# A minibinder for a 4Fe4S-binding SPASM domain-containing protein from an Armatimonadota bacterium

Target sequence: MDSQCEPFKCCTLCGSRWSGLERFVLDTELKVEGYQANFVDPDYGLFLVTHDIDGCGTTLAVWANDFRHLYTGPVYAERHTGQEHCTGRCLERNLVEACDAPCDMAWVRHVLQWLRRHELPPHLAAAAS

Starting binder: QREFDLRRAFDQLLELLRDLSPEIRKRIEERIQEIIDSDSGDERQLFDRVADLVFNVIFRELR

In silico complex, binder last:
Amino acid sequence: MDSQCEPFKCCTLCGSRWSGLERFVLDTELKVEGYQANFVDPDYGLFLVTHDIDGCGTTLAVWANDFRHLYTGPVYAERHTGQEHCTGRCLERNLVEACDAPCDMAWVRHVLQWLRRHELPPHLAAAAS
Amino acid sequence: QREFDLRRAFDQLLELLRDLSPEIRKRIEERIQEIIDSDSGDERQLFDRVADLVFNVIFRELR
């Protein structure tokens, strides 16, 4: 039995449950407020998302690896953090904007934009409908 | 595709605690132990709960 009816995420404060990644992404009461970069391996980075409702308000951490399949573009091997042309966004937890550099961190920030917009990319939106 | 490694994820999460004050770090470690002691679920969900705790504390501390 490799499937248990476990939710994608459960709020550790109020107990709300998101049964799948799609519901989590599409829920407009979740506000992306931060990104904790992992400079050893971007898959282990964390998106910091506040459950912005009356009676909660806690911040939840979700793993970037769980959202990897939202990304269909190139994945780069080179790390640009610390180089002159790097804006340094990954060094500041509260900066959540995308990065267009050919950097191995960039795919994570692109994926984060789907969560910020509460939209699914076309390849998942078609499957979900 | 690279398989997600919970031990590696946990080690990297704990690395973030090094920058916290000793008082806050001890509080987090105590709460982590409480979660471990009370949770009989999937290791992935256990780690998710720990991560939520860590960042709820860190995010509040840095506001």

All structures and changes in binding described here are computed predictions, and none has been checked by experiment.

## The terminal loops and charged contacts

The first variant changes binder aspartate 5 to arginine, at a loop position that makes a backbone hydrogen bond to target Tyr44. Computed binding stays about the same, so the starting design stands. Arg5 forms salt bridges with target Asp41 and Asp43 and leans against Tyr44, but binder Phe4 loses its hold on target Tyr44, Trp63 and Asn65. The gain and the loss may cancel.

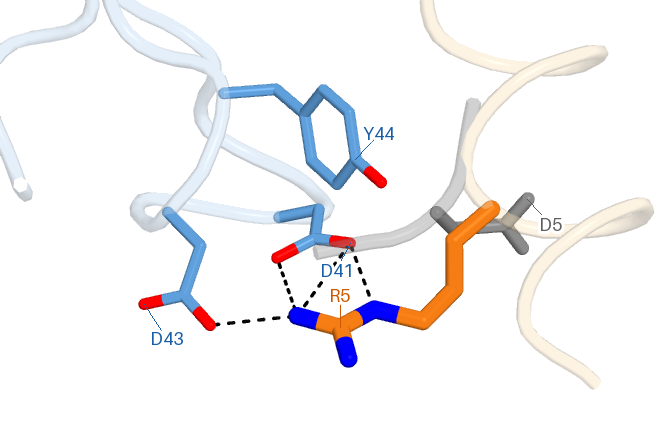
Aspartate 5 to arginine near target Asp41, Asp43 and Tyr44, with the old binder laid onto the new pose, the old side chain gray, the new one orange and target residues blue. In every panel, a dashed line is a polar contact in that particular model; some don't hold up in repeat predictions, and the text doesn't count them.

Next is aspartate 52 to leucine, in binder helix 3. The aspartate forms a salt bridge with target Lys9, rests against Thr12 and Leu60, and hydrogen-bonds to the backbone of Ala61. This variant is expected to be a weaker binder and is dropped. It cannot be placed reliably on the target, so its contacts are unknown. Leucine is similar in size but offers neither charge nor side-chain hydrogen bonds, which this site probably needs.

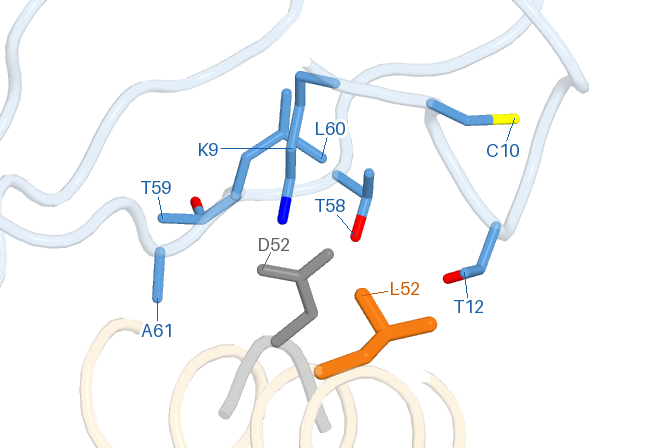
Aspartate 52 to leucine, with target Lys9, Thr12, Leu60 and Ala61.

Near the binder's C-terminus, leucine 62 to asparagine replaces a loop residue that only grazes target Arg93. The modelled interface is essentially unchanged, and the swap is not kept. Asparagine makes the same glancing contact, suggesting that little depends on this side chain.

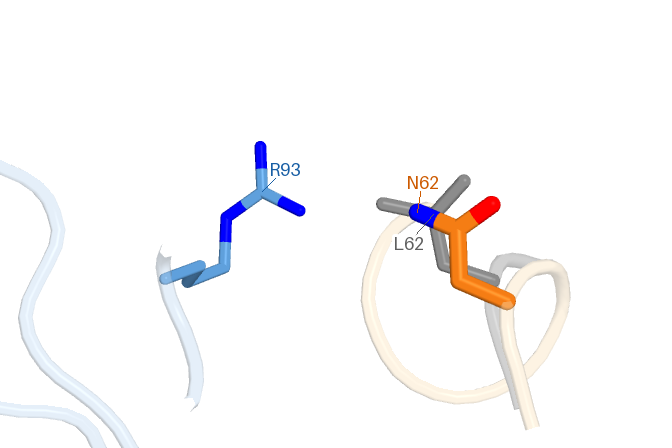
Leucine 62 to asparagine beside target Arg93.

In binder helix 1, arginine 8 to lysine alters a residue that pairs with target Asp41 and lies against Tyr44. Computed binding holds steady, and the starting design remains in place. Lysine keeps both the salt bridge and the tyrosine contact, so either long, positive side chain seems to serve.

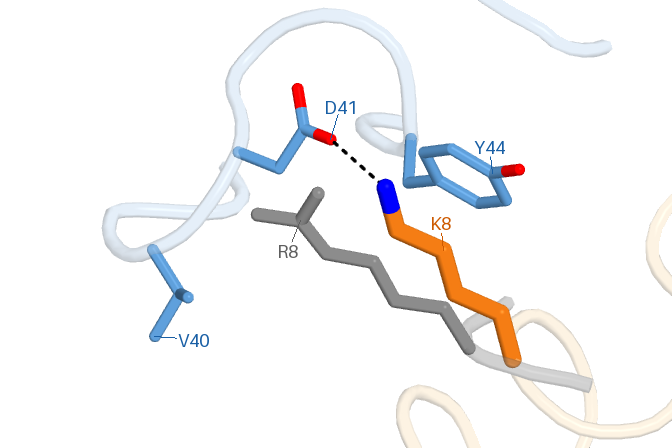
Arginine 8 to lysine, with target Val40, Asp41 and Tyr44.

## Helix 1 and the surface around target Tyr44

The next variant combines glutamine 12 to phenylalanine with aspartate 39 to histidine. Binder Gln12 hydrogen-bonds to target Asn38, while Asp39, in a binder loop, has no lasting target contact. The modelled interface improves greatly, making this the best design so far.

Phe12 spreads over target Gln36, Asn38 and Leu46, and binder Leu13 now reaches target Trp63, although binder Phe59 leaves target Glu33. His39 stays clear of the target. Burying a broad ring is a plausible explanation, but the swaps arrive together and neither can take sole credit. Both are carried forward.

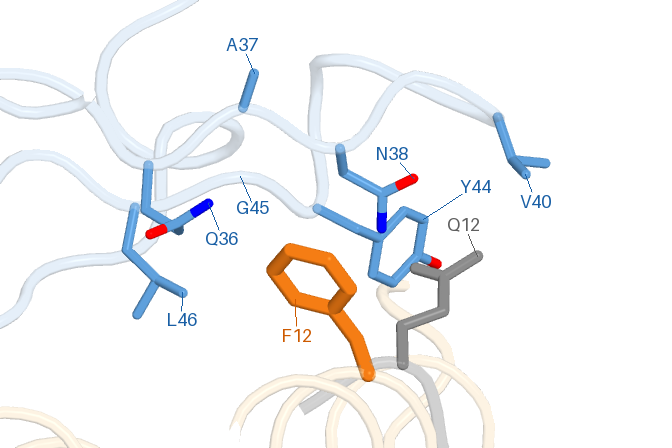
Glutamine 12 to phenylalanine, with target residues including Gln36, Asn38 and Leu46.

On this background comes aspartate 5 to serine, where the binder's aspartate lies against target Tyr44 and makes a backbone hydrogen bond to it. There is no clear change in computed binding, so Asp5 stays. Serine preserves both interactions, which apparently do not require a negative charge.

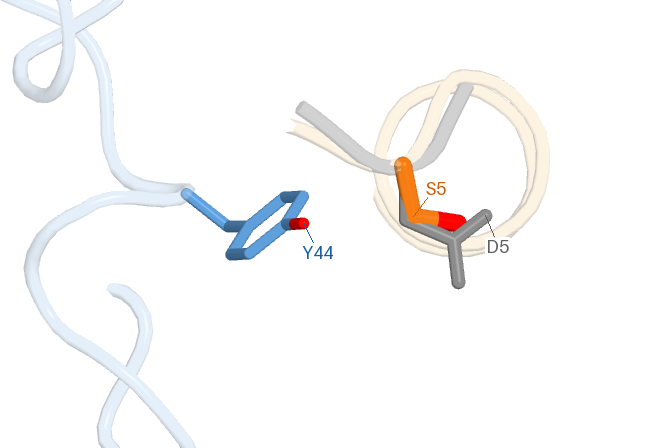
Aspartate 5 to serine beside target Tyr44.

Arginine 8 to lysine is then paired with phenylalanine 12 to isoleucine. Binder Arg8 engages target Asp41 and Tyr44, and Phe12 covers Gln36, Asn38 and Leu46. Computed binding goes down, and the pair is discarded. Lys8 retains its partners, whereas Ile12 gives up the ring's contacts and meets target Tyr44 instead. Binder Asp48 also loses a hydrogen bond to target Trp63. Lysine was tolerated earlier, so isoleucine is the likelier cause, though it is not isolated here.

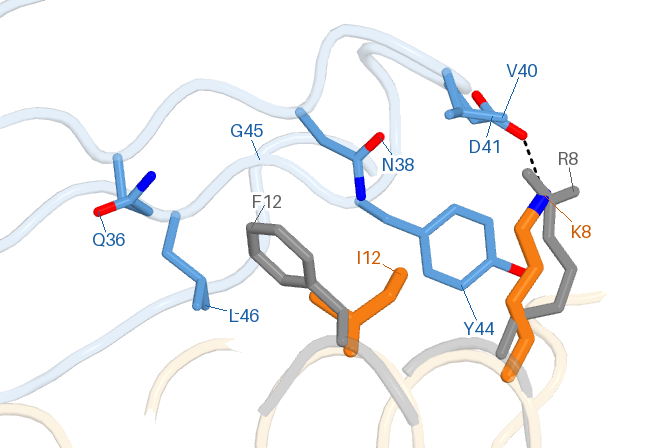
Phenylalanine 12 to isoleucine and arginine 8 to lysine, with target Gln36, Asn38, Asp41, Tyr44 and Leu46.

A single swap, phenylalanine 12 to leucine, again replaces the binder ring that covers target Gln36, Asn38 and Leu46. The modelled interface deteriorates, so phenylalanine stays. Leu12 turns toward target Val40 and Tyr44, while binder Leu13 and Asp48 both lose contact with target Trp63. Taken with the isoleucine variant, this suggests that hydrophobicity alone is insufficient and that the ring's reach and flat face matter.

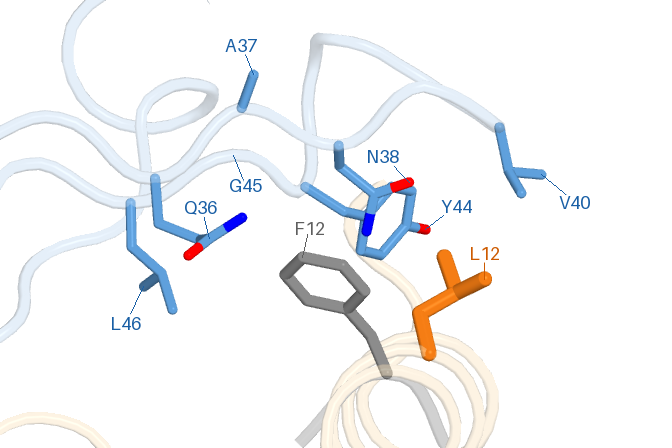
Phenylalanine 12 to leucine, with target Gln36, Asn38, Val40, Tyr44 and Leu46.

## Along helix 1 and its leading loop

Glutamate 3 to methionine comes together with leucine 16 to tyrosine. Binder Glu3, in the loop, only brushes target Tyr44, and Leu16, in the helix, sits against target Gln36. The result is expected to be a weaker binder and is set aside. Met3 gains a backbone hydrogen bond to Tyr44, Tyr16 still meets Gln36, and binder Phe55 loses touch with target Ala61. These contacts neither explain the decline nor single out a swap.

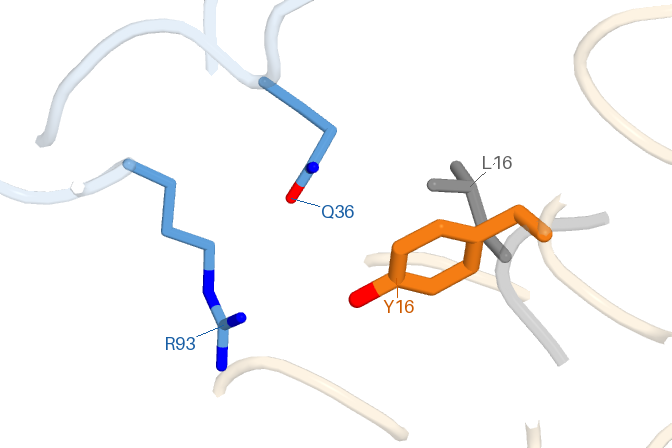
Leucine 16 to tyrosine, with target Gln36 and Arg93.

Phenylalanine 4 to asparagine replaces the binder ring that nestles against target Tyr44, Trp63 and Asn65. Computed binding goes down, and Phe4 is retained. Asn4 finds no stable partner, and binder Arg8 loses both its salt bridge to target Asp41 and its contact with Tyr44. A small polar group probably cannot hold the loop against this aromatic patch, and the start of the helix may loosen with it.

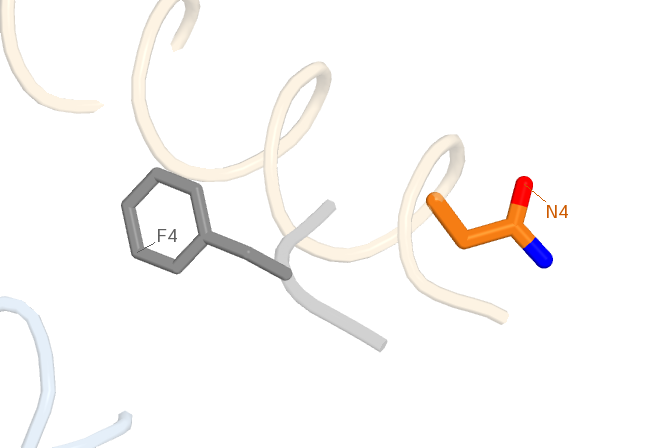
Phenylalanine 4 to asparagine, with the old binder laid onto the new pose and no target residue near enough to draw.

Leucine 16 to phenylalanine, on its own, enlarges the binder side chain resting on target Gln36. The modelled interface deteriorates, so leucine stays. Phe16 still touches Gln36 and contacts are gained elsewhere, leaving no obvious cause. Since the tyrosine variant also declined, an aromatic ring may simply fit poorly here.

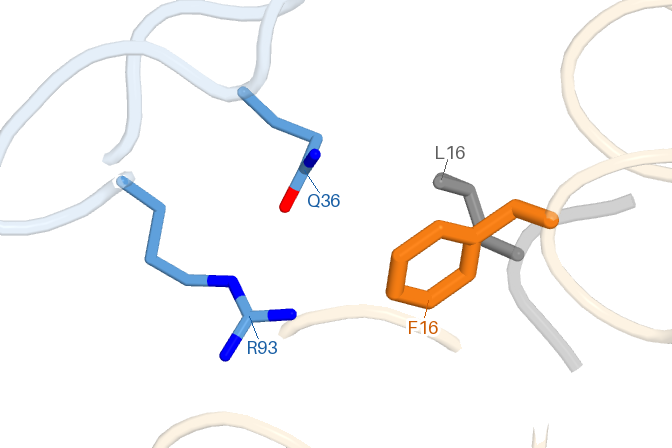
Leucine 16 to phenylalanine, with target Gln36 and Arg93.

Another variant joins alanine 9 to asparagine with arginine 49 to glutamate. Binder Ala9 tucks against target Tyr44 and Trp63, while Arg49, in helix 3, only skims target Thr12. It is expected to be a weaker binder, and neither swap is kept. Asn9 makes only faint contact with target Asn38, Tyr44 and Trp63, Glu49 remains marginal, and binder Phe4, Asp5 and Arg8 all lose interactions. A larger polar group may disturb the alanine's snug fit, but the charge reversal could also contribute.

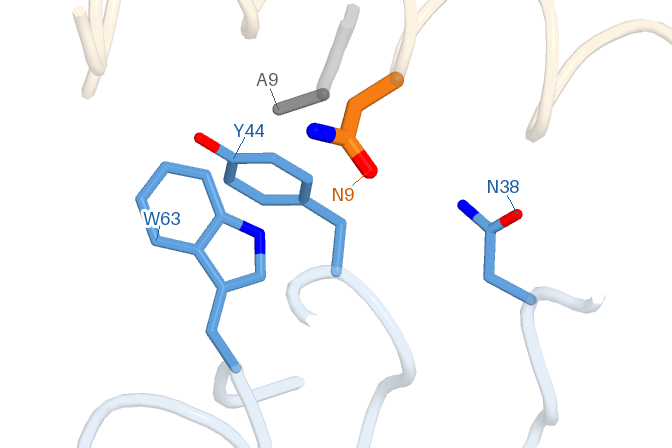
Alanine 9 to asparagine, with target Asn38, Tyr44 and Trp63.

## Helix 3 on the target's strands, and the N-terminal end

Phenylalanine 55 to alanine removes a ring in binder helix 3 that contacts target Gln36, Leu46, Leu48 and Ala61. Computed binding goes up, and this becomes the best design so far. Ala55 itself only grazes target Leu48, Thr59 and Ala61. However, binder Phe12 adds contacts with target Ala37 and Tyr44, and binder Ala51 meets target Trp63. Phe12 and Phe55 had shared target Gln36 and Leu46, so removing one ring may relieve crowding and let the helices settle.

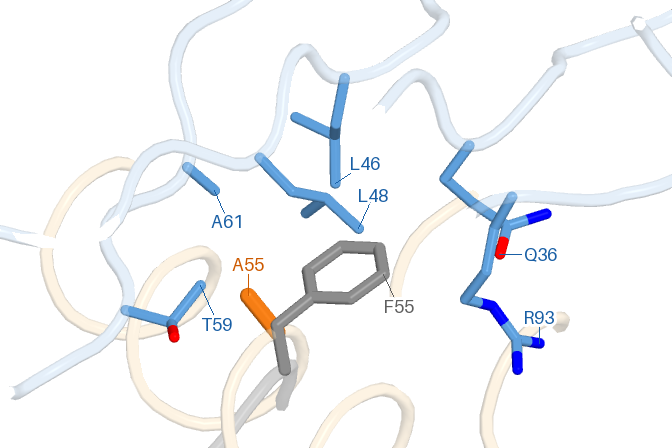
Phenylalanine 55 to alanine, with target Gln36, Leu46, Leu48, Thr59 and Ala61.

Glutamine 1 to asparagine is next combined with aspartate 5 to serine. Binder Gln1 has no persistent partner, and Asp5 has its usual contact and backbone hydrogen bond with target Tyr44. The modelled interface is about the same, and the pair is not adopted. Asn1 remains free and Ser5 reproduces the aspartate's interactions, consistent with the earlier serine variant.

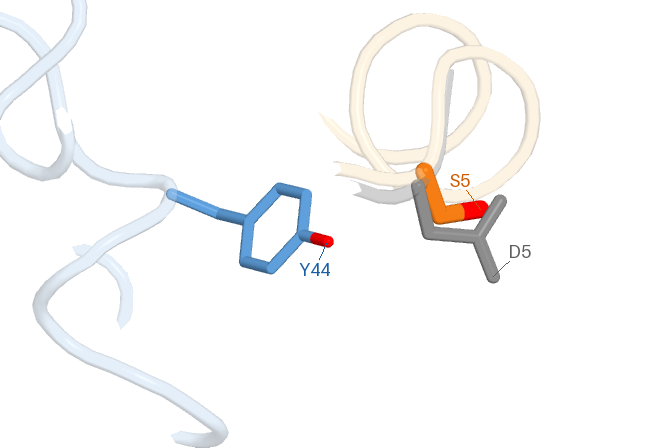
Aspartate 5 to serine next to target Tyr44.

Further along binder helix 3, phenylalanine 59 to arginine replaces a ring lying against target Glu33. The variant is expected to be a stronger binder and takes over as the best design so far. Arg59 forms a salt bridge with Glu33, hydrogen-bonds to target Thr50 and Thr59, and lies along Glu33 and Thr59. Binder Arg63 gains a backbone hydrogen bond to target Arg93, while binder Asp52 lets go of target Thr12. An acid flanked by hydroxyl groups probably suits arginine's charged, hydrogen-bonding tip better than a nonpolar ring.

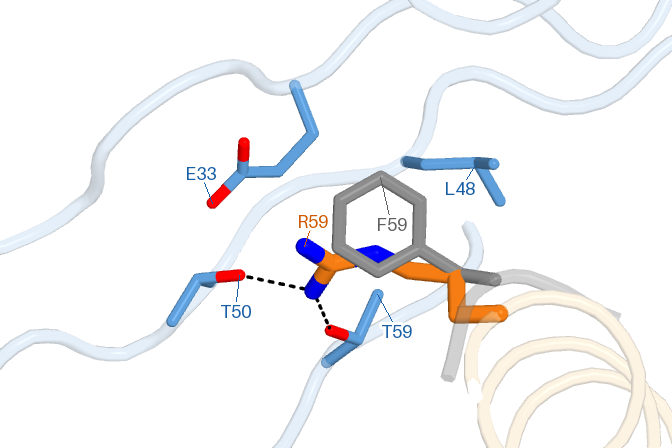
Phenylalanine 59 to arginine, with target Glu33, Leu48, Thr50 and Thr59.

Glutamine 1 to asparagine, now alone, changes a binder residue with no regular target contact. Computed binding hardly moves, and Gln1 stays. Asparagine is equally unengaged, as one might expect at a free chain end.

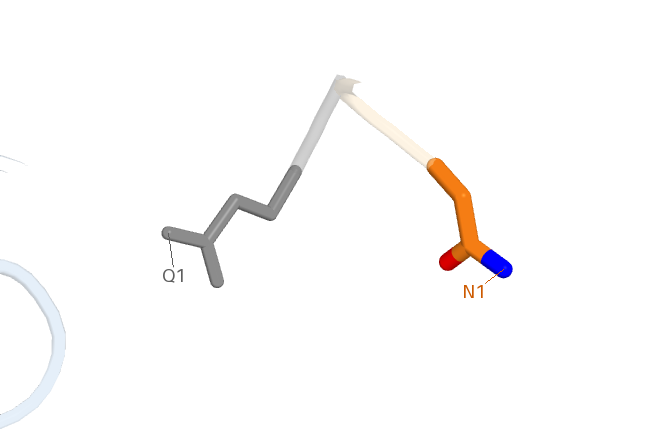
Glutamine 1 to asparagine, with the old binder laid onto the new pose and no target residue within drawing range.

Arginine 8 to lysine returns alongside asparagine 56 to aspartate. Binder Arg8 holds target Asp41 and Tyr44, while Asn56, in helix 3, hydrogen-bonds to target Thr58 and the backbone of Thr59. The modelled interface deteriorates, and both swaps are dropped. Lys8 again keeps its contacts, but Asp56 loses the hydrogen bonds and only brushes the threonines. Aspartate lacks asparagine's amide donor, a likely explanation, although that swap is never tested alone.

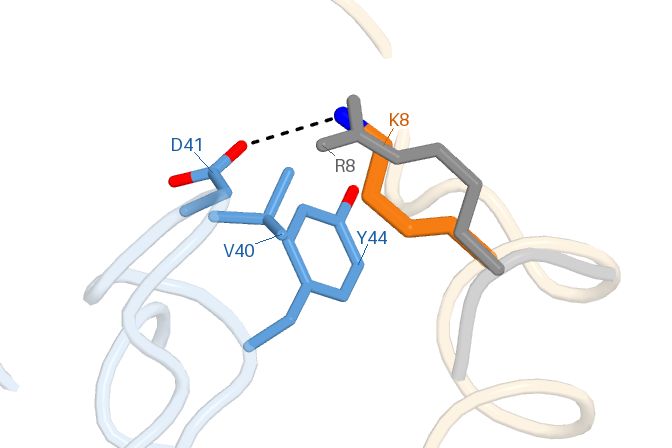
Arginine 8 to lysine, shown with target Val40, Asp41 and Tyr44.

## What this target wants from a binder

The best design overall carries glutamine 12 to phenylalanine, aspartate 39 to histidine, phenylalanine 55 to alanine and phenylalanine 59 to arginine. It is expected to be a much stronger binder than the starting design, and its interface is modelled with confidence.

Final binder: QREFDLRRAFDFLLELLRDLSPEIRKRIEERIQEIIDSHSGDERQLFDRVADLVANVIRRELR

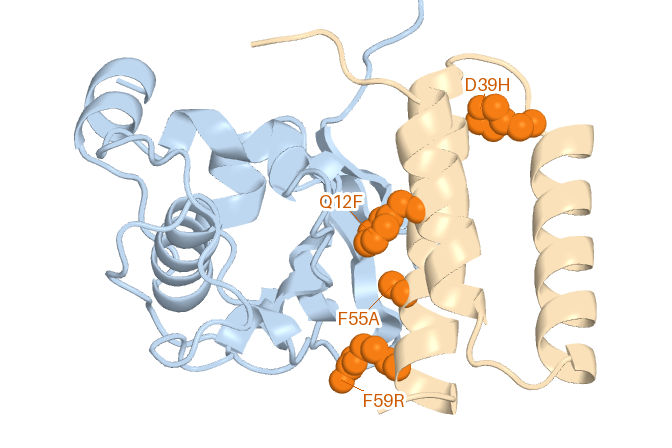
The final complex, with the target pale blue, the binder pale orange and side chains that differ from the start shown as orange spheres.

Around helix 1, the predictions favor phenylalanine at binder position 4, against target Tyr44 and Trp63, and at position 12, across target Gln36, Asn38 and Leu46. Position 8 accepts arginine or lysine opposite target Asp41. Leucine is preferred at 16 and, less certainly, alanine at 9. Binder positions 1, 5 and 62 tolerate the swaps tried.

Along helix 3, the predictions favor polar partners for the target's strands: binder Asp52 for target Lys9 and the Ala61 backbone, binder Arg59 for target Glu33, Thr50 and Thr59, and probably binder Asn56 for target Thr58 and Thr59. Position 55 does better small, at least with Phe12 present.

The predictions argue against a small polar residue at binder position 4, branched aliphatic residues at 12, an aromatic ring at 16, and a hydrophobic replacement for Asp52.